# Reading an antibody interface, one mutant at a time

The target is a carrier domain-containing protein from Protofrankia, or possibly one domain of it.

Target sequence: MSVEATGNTRSVVTPTTICEILVERAGADPDVFLGNEHLSLTELQIDSLAVLELQAVIVERFGVEIPDEAVTMTVSEIAAVVNENL

Starting antibody Fv, with heavy (HC) and light (LC) chains each numbered sequentially: VH: QVQLVQSGAEVKKPGASVKVSCKASGYTSTNYAIHWVRQAPGQGLEWMGWILMGNGVANYTQMFQGRVTMTRDTSISTAYMEVSRLRSDDTAVYYCARRVNKDSPYPNFEVWGKGTTVTVSS VL: QSALTQPPSASGSPGQSVTISCTGTSSDVRGINHVSWYQQHPGKAPKLMIYEVSKRPSGVPDRFSGSKSGNTASLTVSGLQAEDEADYYCSSSDAFGISVFGGGTKLTVL

Predicted complex (target, then binder):
């Protein structure tokens, strides 16, 4: 699925997109994200199996490989990496 | 069965403050947010913000920054919303709401309080 | 003005189907991909009718359905009944809990 952005910045994947995948495909509790946009996946206590599932879904949906360092990144940073490599 | 019970109607003068309570029952976890939504007479619903009951972190819309304070007391499962420096256009019904179902990453307001009418008049 | 645009009114006769639209902008990261719909009778709290575009909570009749196309989500009420006369609001949220409501649509049953 693709989404076209308008305006000066094109952004297909948002921080919310990353949260959606983590909740729906990797079983993350949606409430861990409230007030915590600035925390890394590790700080959110999102485990390595969930991160592997995120990586697989991102490849499946967008054809992008996110780095192994994703565990130390925020959902906003992960979204930025995906968008930079579309 | 989750229920939200709100405090009673308030009549205030401009410049005063009002504090509305919202007591949750039928749930044993503190890991949930209470959202606040207001509705002026004859107008639509306006989302104000949320408070996470577990840690007390709150987030408000930009329009309410500086005038709204949300707090909670987990020992009685109660959230509070206070509006300071009231104006006549703050007259509204104030609702608390929360999600129950966690199969979606996005808040959906499945449980609502009955609302608290706040009237601000000189 | 809301980032979600709804018609101010809609109407239908008993037994007909009525569709209420909710149009977002392509620049709003919340968009309409995860819209919820609320029904509100006069003097009552809103009631969740649809979430995640098309899912019904327990207890909501299947004559209420949701869909989306492009930047527009739709609530369809089939088999229209007198008690369906109410205000209907769409809502969109992000995963960090920030939410917005549409301006509302008054549904009249003729």
């Amino acid at each position: 699925m693709s989404v076209e952005a308008t305006g000066n910045t094109r952004s297909v994947v948002t921080p919310t997109t990353i949260c959606e995948i983590l909740v729906e495909r990797a079983g993350a509790d949606p409430d861990v994200f409230l007030g915590n946009e600035h925390l890394s996946l590790t700080e959110l206590q999102i485990d390595s199996l969930a991160v592997l599932e995120l990586q697989a879904v991102i490849v499946e949906r967008f054809g992008v490989e996110i780095p192994d360092e994703a565990v130390t990144m925020t959902v906003s940073e992960i979204a930025a990496v995906v968008n930079e490599n579309l | 069965q989750v229920q939200l019970v709100q405090s009673g109607a308030e009549v205030k003068k401009p410049g005063a403050s009002v504090k509305v309570s919202c007591k949750a029952s039928g749930y044993t976890s503190t890991n949930y947010a209470i959202h606040w939504v207001r509705q002026a007479p004859g107008q639509g619903l306006e989302w104000m913000g949320w408070i996470l009951m577990g840690n007390g972190v709150a987030n408000y819309t930009q329009m309410f920054q500086g005038r709204v304070t949300m707090t909670r007391d987990t020992s009685i499962s109660t959230a509070y919303m206070e509006v300071s420096r009231l104006r006549s256009d703050d007259t509204a019904v104030y609702y608390c709401a929360r999600r129950v179902n966690k199969d979606s990453p996005y808040p959906n307001f499945e449980v609502w309080g009955k609302g608290t009418t706040v009237t601000v008049s000189s | 003005q809301s980032a979600l645009t709804q018609p101010p009114s809609a109407s239908g006769s008993p037994g007909q189907s009525v569709t209420i639209s909710c149009t977002g902008t392509s620049s709003d990261v919340r968009g309409i991909n995860h819209v919820s719909w609320y029904q509100q009778h006069p003097g009552k709290a809103p009631k969740l009718m649809i979430y995640e575009v098309s899912k019904r909570p327990s207890g909501v009749p299947d004559r209420f359905s949701g869909s989306k196309s492009g930047n527009t989500a739709s609530l369809t009420v089939s088999g229209l009944q007198a008690e369906d006369e109410a205000d209907y609001y769409c809502s969109s949220s992000d995963a960090f809990g920030i939410s917005v409501f549409g301006g509302g649509t008054k549904l009249t049953v003729l």

All structures and effects described here come from a structural model and, however plausible, have not been tested by experiment.

## HC Y106->R

With the starting design as the reference, what happens when this CDR-H3 tyrosine becomes arginine? The change is predicted to be damaging. The tyrosine lies against the target's T16, whereas the mutant cannot be placed on the target with confidence. A flexible, charged chain may be a poor substitute for a flat ring here.

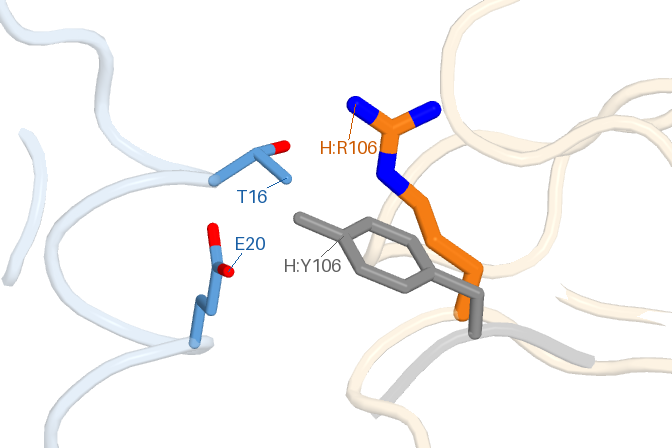
HC Y106->R near the target's T16 and E20, with the old side chain gray, the new one orange and target residues blue. Dashes in these pictures mark polar contacts in a single prediction; some don't hold up in repeat predictions, and the text doesn't count them.

## LC F96->R

How does arginine fare in place of this CDR-L3 phenylalanine? It is predicted to be tolerated, with no clear gain, so the reference stays. The phenylalanine nestles among the target's P15, C19, F33, E37 and V75, a mostly nonpolar patch, while arginine only grazes target L34. HC K102 also loses its salt bridge to target D31, and LC A95 its contact with target C19. The contacts do not explain why these losses cost so little.

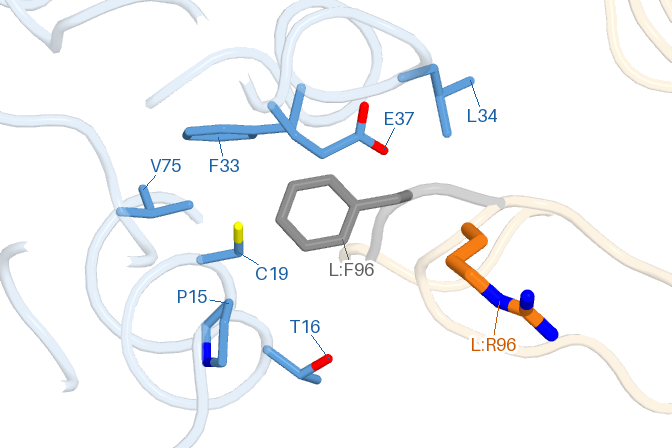
LC F96->R with the target's P15, C19, F33, L34, E37 and V75.

## HC S104->Y

What does a tyrosine do at this CDR-H3 position? The substitution is predicted to be damaging. The serine only brushes the target's V23 and P30, yet replacing it leaves the model unsure how the proteins meet. Evidently a residue can matter while making little contact.

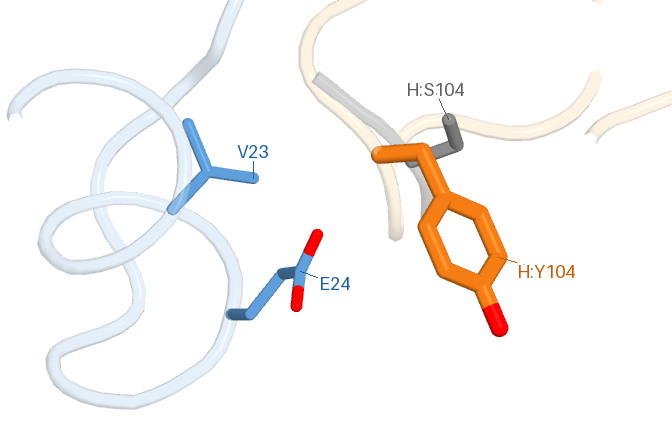
HC S104->Y beside the target's V23 and E24.

## HC A33->F + LC F96->I

Suppose a ring is added in CDR-H1 and another removed from CDR-L3: what follows? This pair is predicted to be severely damaging, and no reliable complex emerges. HC A33 lies just within reach of target L34, where phenylalanine may be crowded, and isoleucine may fit the patch around LC F96 poorly. This mutant alone cannot divide the blame.

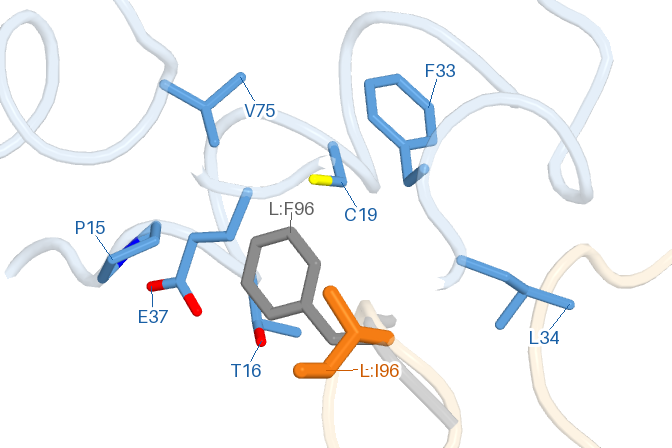
LC F96->I laid onto the reference pose, with the target's P15, C19, F33, L34, E37 and V75.

## HC Y106->F + LC F96->M

What comes of removing a hydroxyl in CDR-H3 while swapping a CDR-L3 ring for methionine? Together, the changes are predicted to be damaging. The original rings meet target T16 and the patch around target F33, respectively, but the mutant's position is uncertain. Both replacements are hydrophobic, so nonpolar character alone seems insufficient, though either change could be responsible.

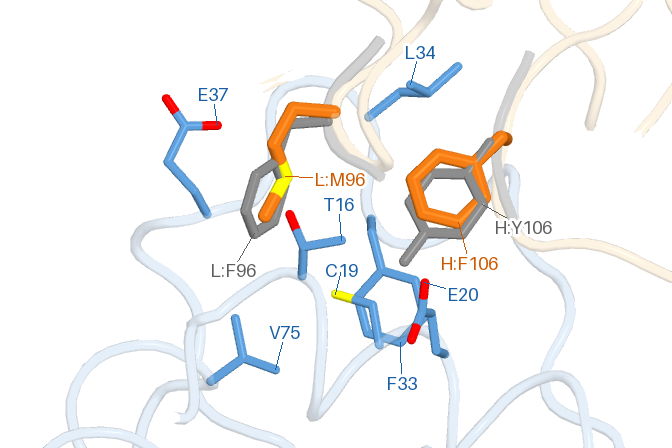
LC F96->M and HC Y106->F with the target's T16, C19, E20, F33, L34, E37 and V75.

## HC N31->Y + LC F96->P

How does the design respond to tyrosine in CDR-H1 and proline in CDR-L3? A damaging effect is predicted. HC N31 hydrogen-bonds to target D29 in the reference, and the mutant has no dependable binding geometry. Tyrosine may be too long to keep that bond, while proline removes the aromatic ring at LC 96 and constrains the backbone. Their effects cannot be separated.

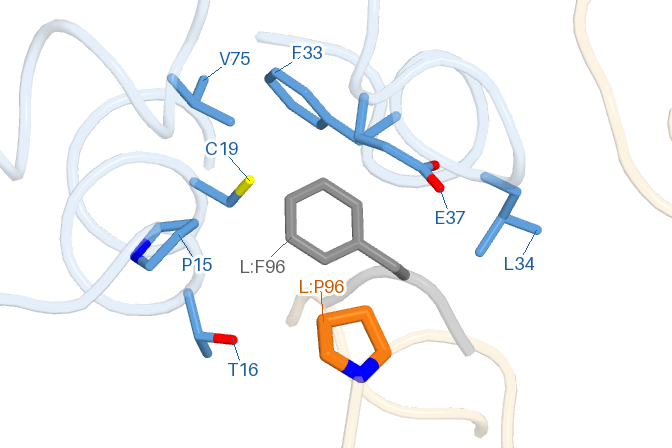
LC F96->P with the target's P15, C19, F33, L34, E37 and V75.

## HC S104->D

And if this CDR-H3 serine becomes aspartate? The mutant is predicted to be damaging. In place of the serine's light touch on target V23 and P30, the model finds no arrangement it can trust. Negative charge may be unwelcome near a surface that already carries the target's E20, E24, D29 and D31.

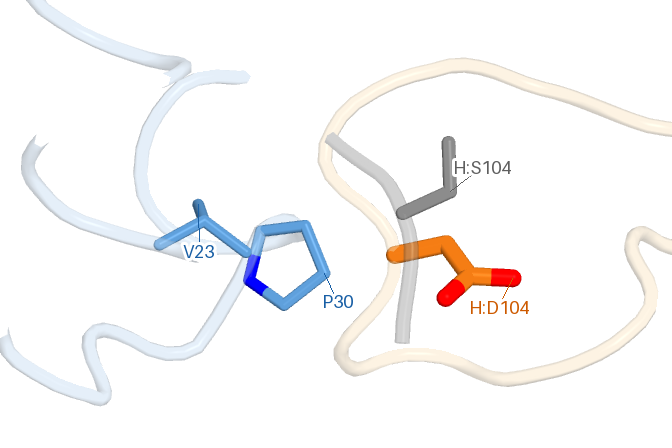
HC S104->D laid onto the reference pose, beside the target's V23 and P30.

## LC F96->I

What does this CDR-L3 isoleucine do by itself? Alone, it is predicted to be damaging, and the placement on the target is again uncertain. Its branched shape may not suit the patch that phenylalanine covers, although the arginine result shows that a ring is not indispensable. The setback is smaller than in the double mutant, suggesting that HC A33->F adds harm of its own.

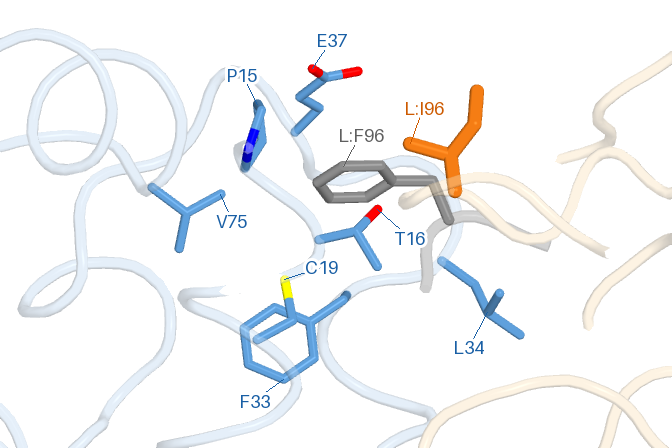
LC F96->I alone, laid onto the reference pose, with the target's P15, C19, F33, L34, E37 and V75.

## HC or LC hydroxyl chemistry: LC A95->S

What is the effect of adding one hydroxyl to this CDR-L3 alanine? It is predicted to be damaging. The alanine's methyl group rests against the target's T16 and C19, and with serine the complex is no longer well defined. A hydroxyl in such a spot may give up water without finding a hydrogen-bond partner.

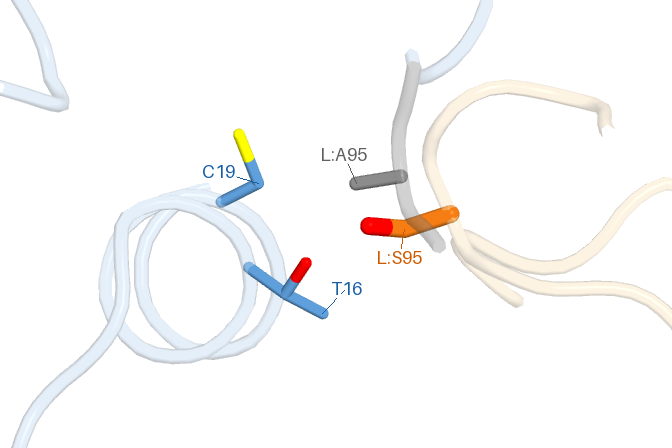
LC A95->S next to the target's T16 and C19.

## HC S104->F

Where does phenylalanine at this CDR-H3 position leave the design? The change is predicted to be tolerated, and the reference is kept. Like serine, the ring only skims target V23 and P30, now also reaching target E24. Bulk alone therefore cannot explain the tyrosine result. Tyrosine's hydroxyl may be the difficulty, but the contacts do not show why.

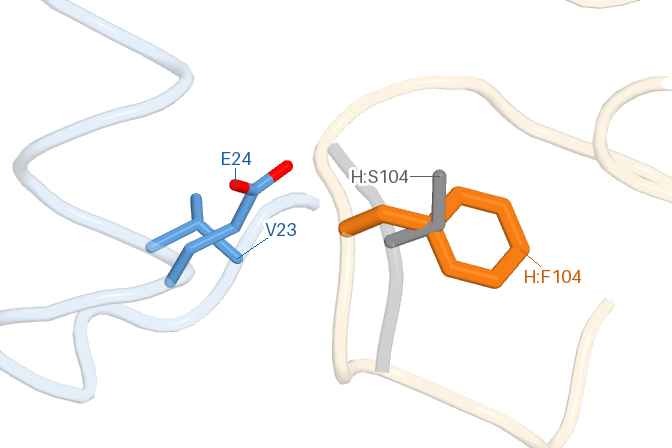
HC S104->F beside the target's V23 and E24.

## HC P105->V

What happens when valine replaces the neighbouring CDR-H3 proline? This change is predicted to be advantageous, and the mutant becomes the reference. Proline lies against the target's E20, V23 and E24, whereas valine meets C19, E20 and V23 on the same helix. Trading an acidic neighbour for cysteine plausibly suits a nonpolar side chain, and releasing proline's backbone constraint may help the loop settle.

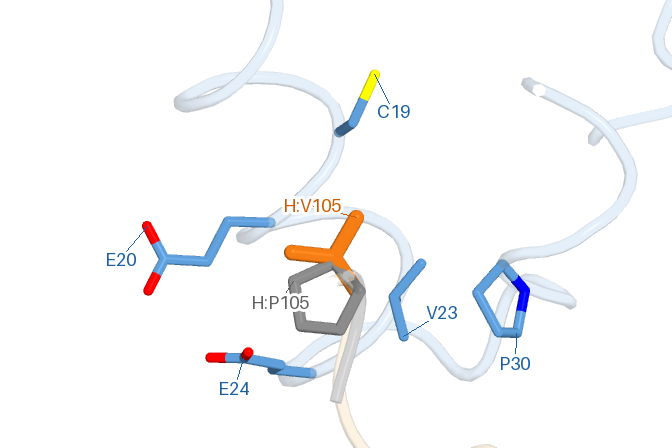
HC P105->V with the target's C19, E20, V23, E24 and P30.

## HC L52->K

With HC V105 in place, how does lysine fare instead of this CDR-H2 leucine? An advantageous effect is predicted, so it joins the reference. Leucine simply leans on target L34. Lysine keeps that contact and adds hydrogen bonds to the backbone of target D31 and L34. Its hydrocarbon stem can stand in for leucine while its amino group donates to carbonyl oxygens, which likely explains the gain.

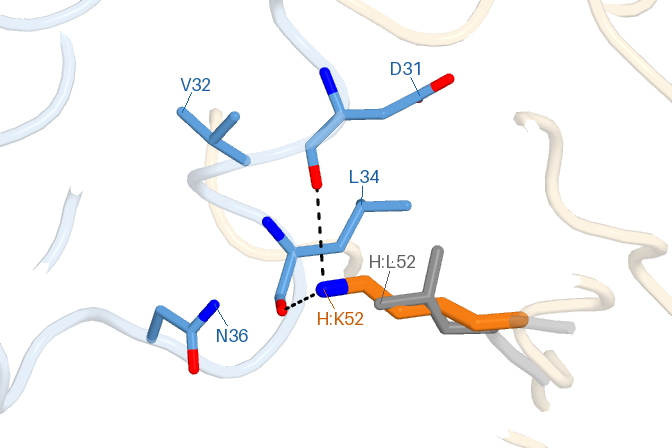
HC L52->K with the target's D31, V32, L34 and N36.

## HC S104->G

What if this CDR-H3 side chain is removed altogether? Glycine is predicted to be severely damaging. It still grazes target V23 and P30, and HC Y106 even gains packing and a hydrogen bond with target E20, while HC K52 loses its bond to the target's D31 backbone. These shifts hardly account for so large a setback. Glycine's flexibility may unsettle the loop.

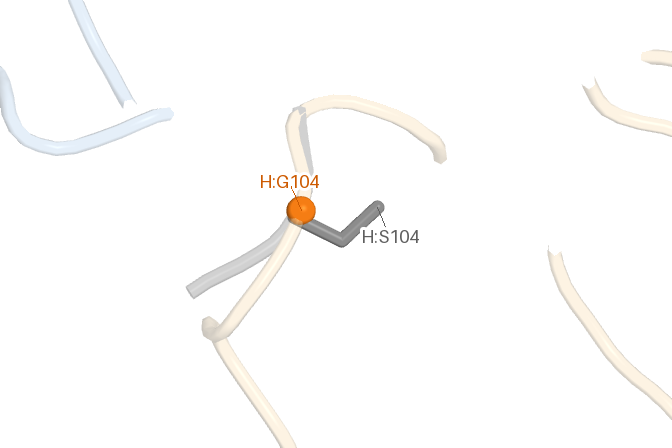
HC S104->G, with no target residue close enough to be drawn.

## HC D103->E + LC S99->T

What comes of lengthening an acid in CDR-H3 and adding a methyl group in CDR-L3? The combination is predicted to be advantageous, and both changes enter the reference. Either acid at HC 103 makes only glancing contact with target V23 and E24, and neither residue at LC 99 touches the target consistently. A hydrogen bond between the backbones of LC F96 and target G35 is actually lost. The contacts leave the gain unexplained, and neither change can claim it alone.

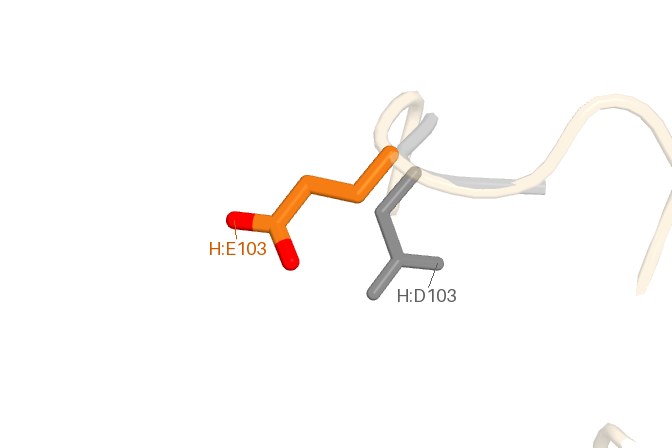
HC D103->E, with no target residue near enough to be drawn.

## HC K52->Y + LC V29->D

How do tyrosine in CDR-H2 and aspartate in CDR-L1 work together? They are predicted to be damaging, so the reference stands. The tyrosine rests on target D31 but gives up the lysine's backbone hydrogen bonds and its contact with target L34. HC N31 also loses its bond to target D29. Meanwhile LC D29 packs against target T14 and hydrogen-bonds to target T16, where valine had no lasting contact. The losses plausibly outweigh these additions, though neither change is isolated.

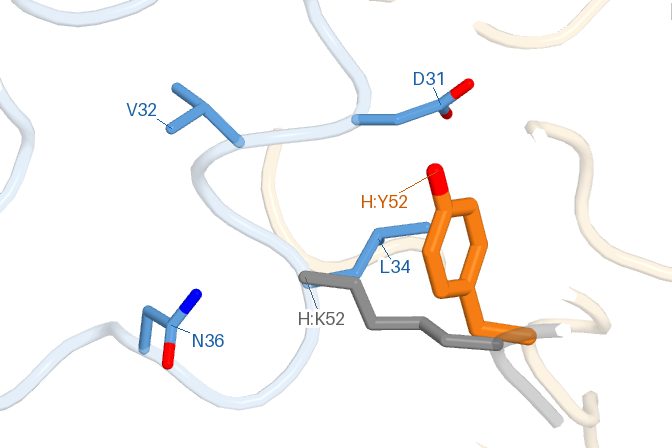
HC K52->Y with the target's D31, V32, L34 and N36.

## HC Y32->H

What does histidine do in place of this CDR-H1 tyrosine? It is predicted to be tolerated, with no clear benefit, and is not carried forward. Both rings sit at the fringe of target D31. HC K52 loses its hydrogen bond to the target's L34 backbone, apparently at little cost.

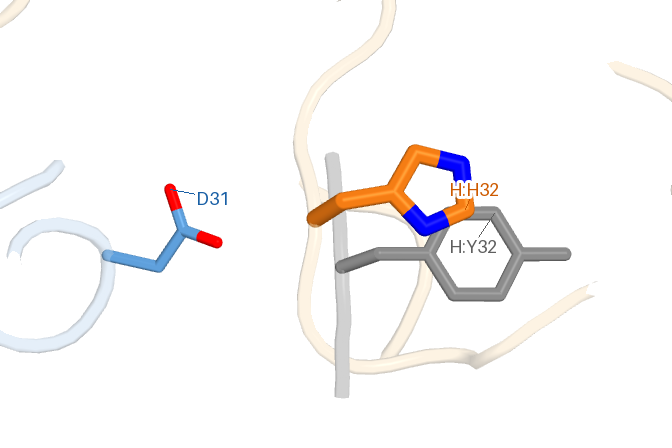
HC Y32->H beside the target's D31.

## The resulting design

The best design carries HC L52->K + HC D103->E + HC P105->V + LC S99->T. It is predicted to be far better than the start, and its interface is modelled with confidence.

Final sequence: VH: QVQLVQSGAEVKKPGASVKVSCKASGYTSTNYAIHWVRQAPGQGLEWMGWIKMGNGVANYTQMFQGRVTMTRDTSISTAYMEVSRLRSDDTAVYYCARRVNKESVYPNFEVWGKGTTVTVSS VL: QSALTQPPSASGSPGQSVTISCTGTSSDVRGINHVSWYQQHPGKAPKLMIYEVSKRPSGVPDRFSGSKSGNTASLTVSGLQAEDEADYYCSSSDAFGITVFGGGTKLTVL

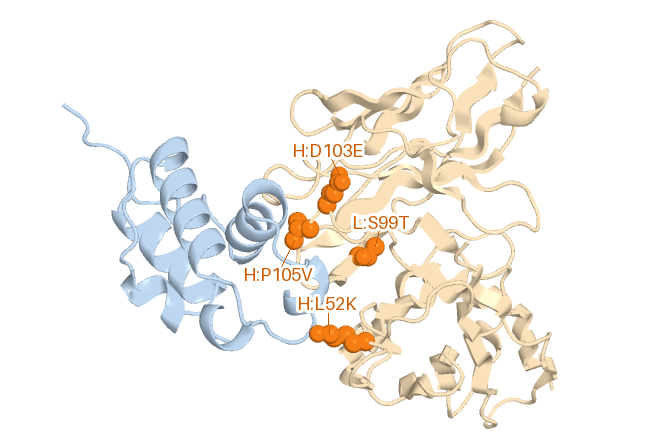
The whole final complex, with the target pale blue, the binder pale orange and side chains that differ from the start as orange spheres.

## What this target wants

Along the target's stretch from D29 to G35, the predictions favor hydrogen-bond donors and positive charge, supported by packing. HC K102 forms salt bridges with target D29 and D31, HC N31 bonds to target D29, and HC K52 reaches the backbone of target D31 and L34. HC R99 and K102 lie against target P30, and HC W50 covers target L34 and G35.

Around the target's helix from P15 to E24, they favor well-fitted, mostly nonpolar side chains: valine at HC 105, tyrosine at HC 106, alanine at LC 95 and phenylalanine at LC 96, although arginine is tolerated at that last position. LC R30 also meets target T16, and backbone hydrogen bonds link LC A95 to target T16 and LC S26 to target R10. LC E52 remains close to the like-charged target E24, a possible repulsion that no mutant addresses.

The predictions favor keeping HC E103 and LC T99 together, and serine or phenylalanine at HC 104, where tyrosine, aspartate and especially glycine fare poorly. They also argue against arginine at HC 106, serine at LC 95, isoleucine at LC 96 and probably a bulky ring at HC 33.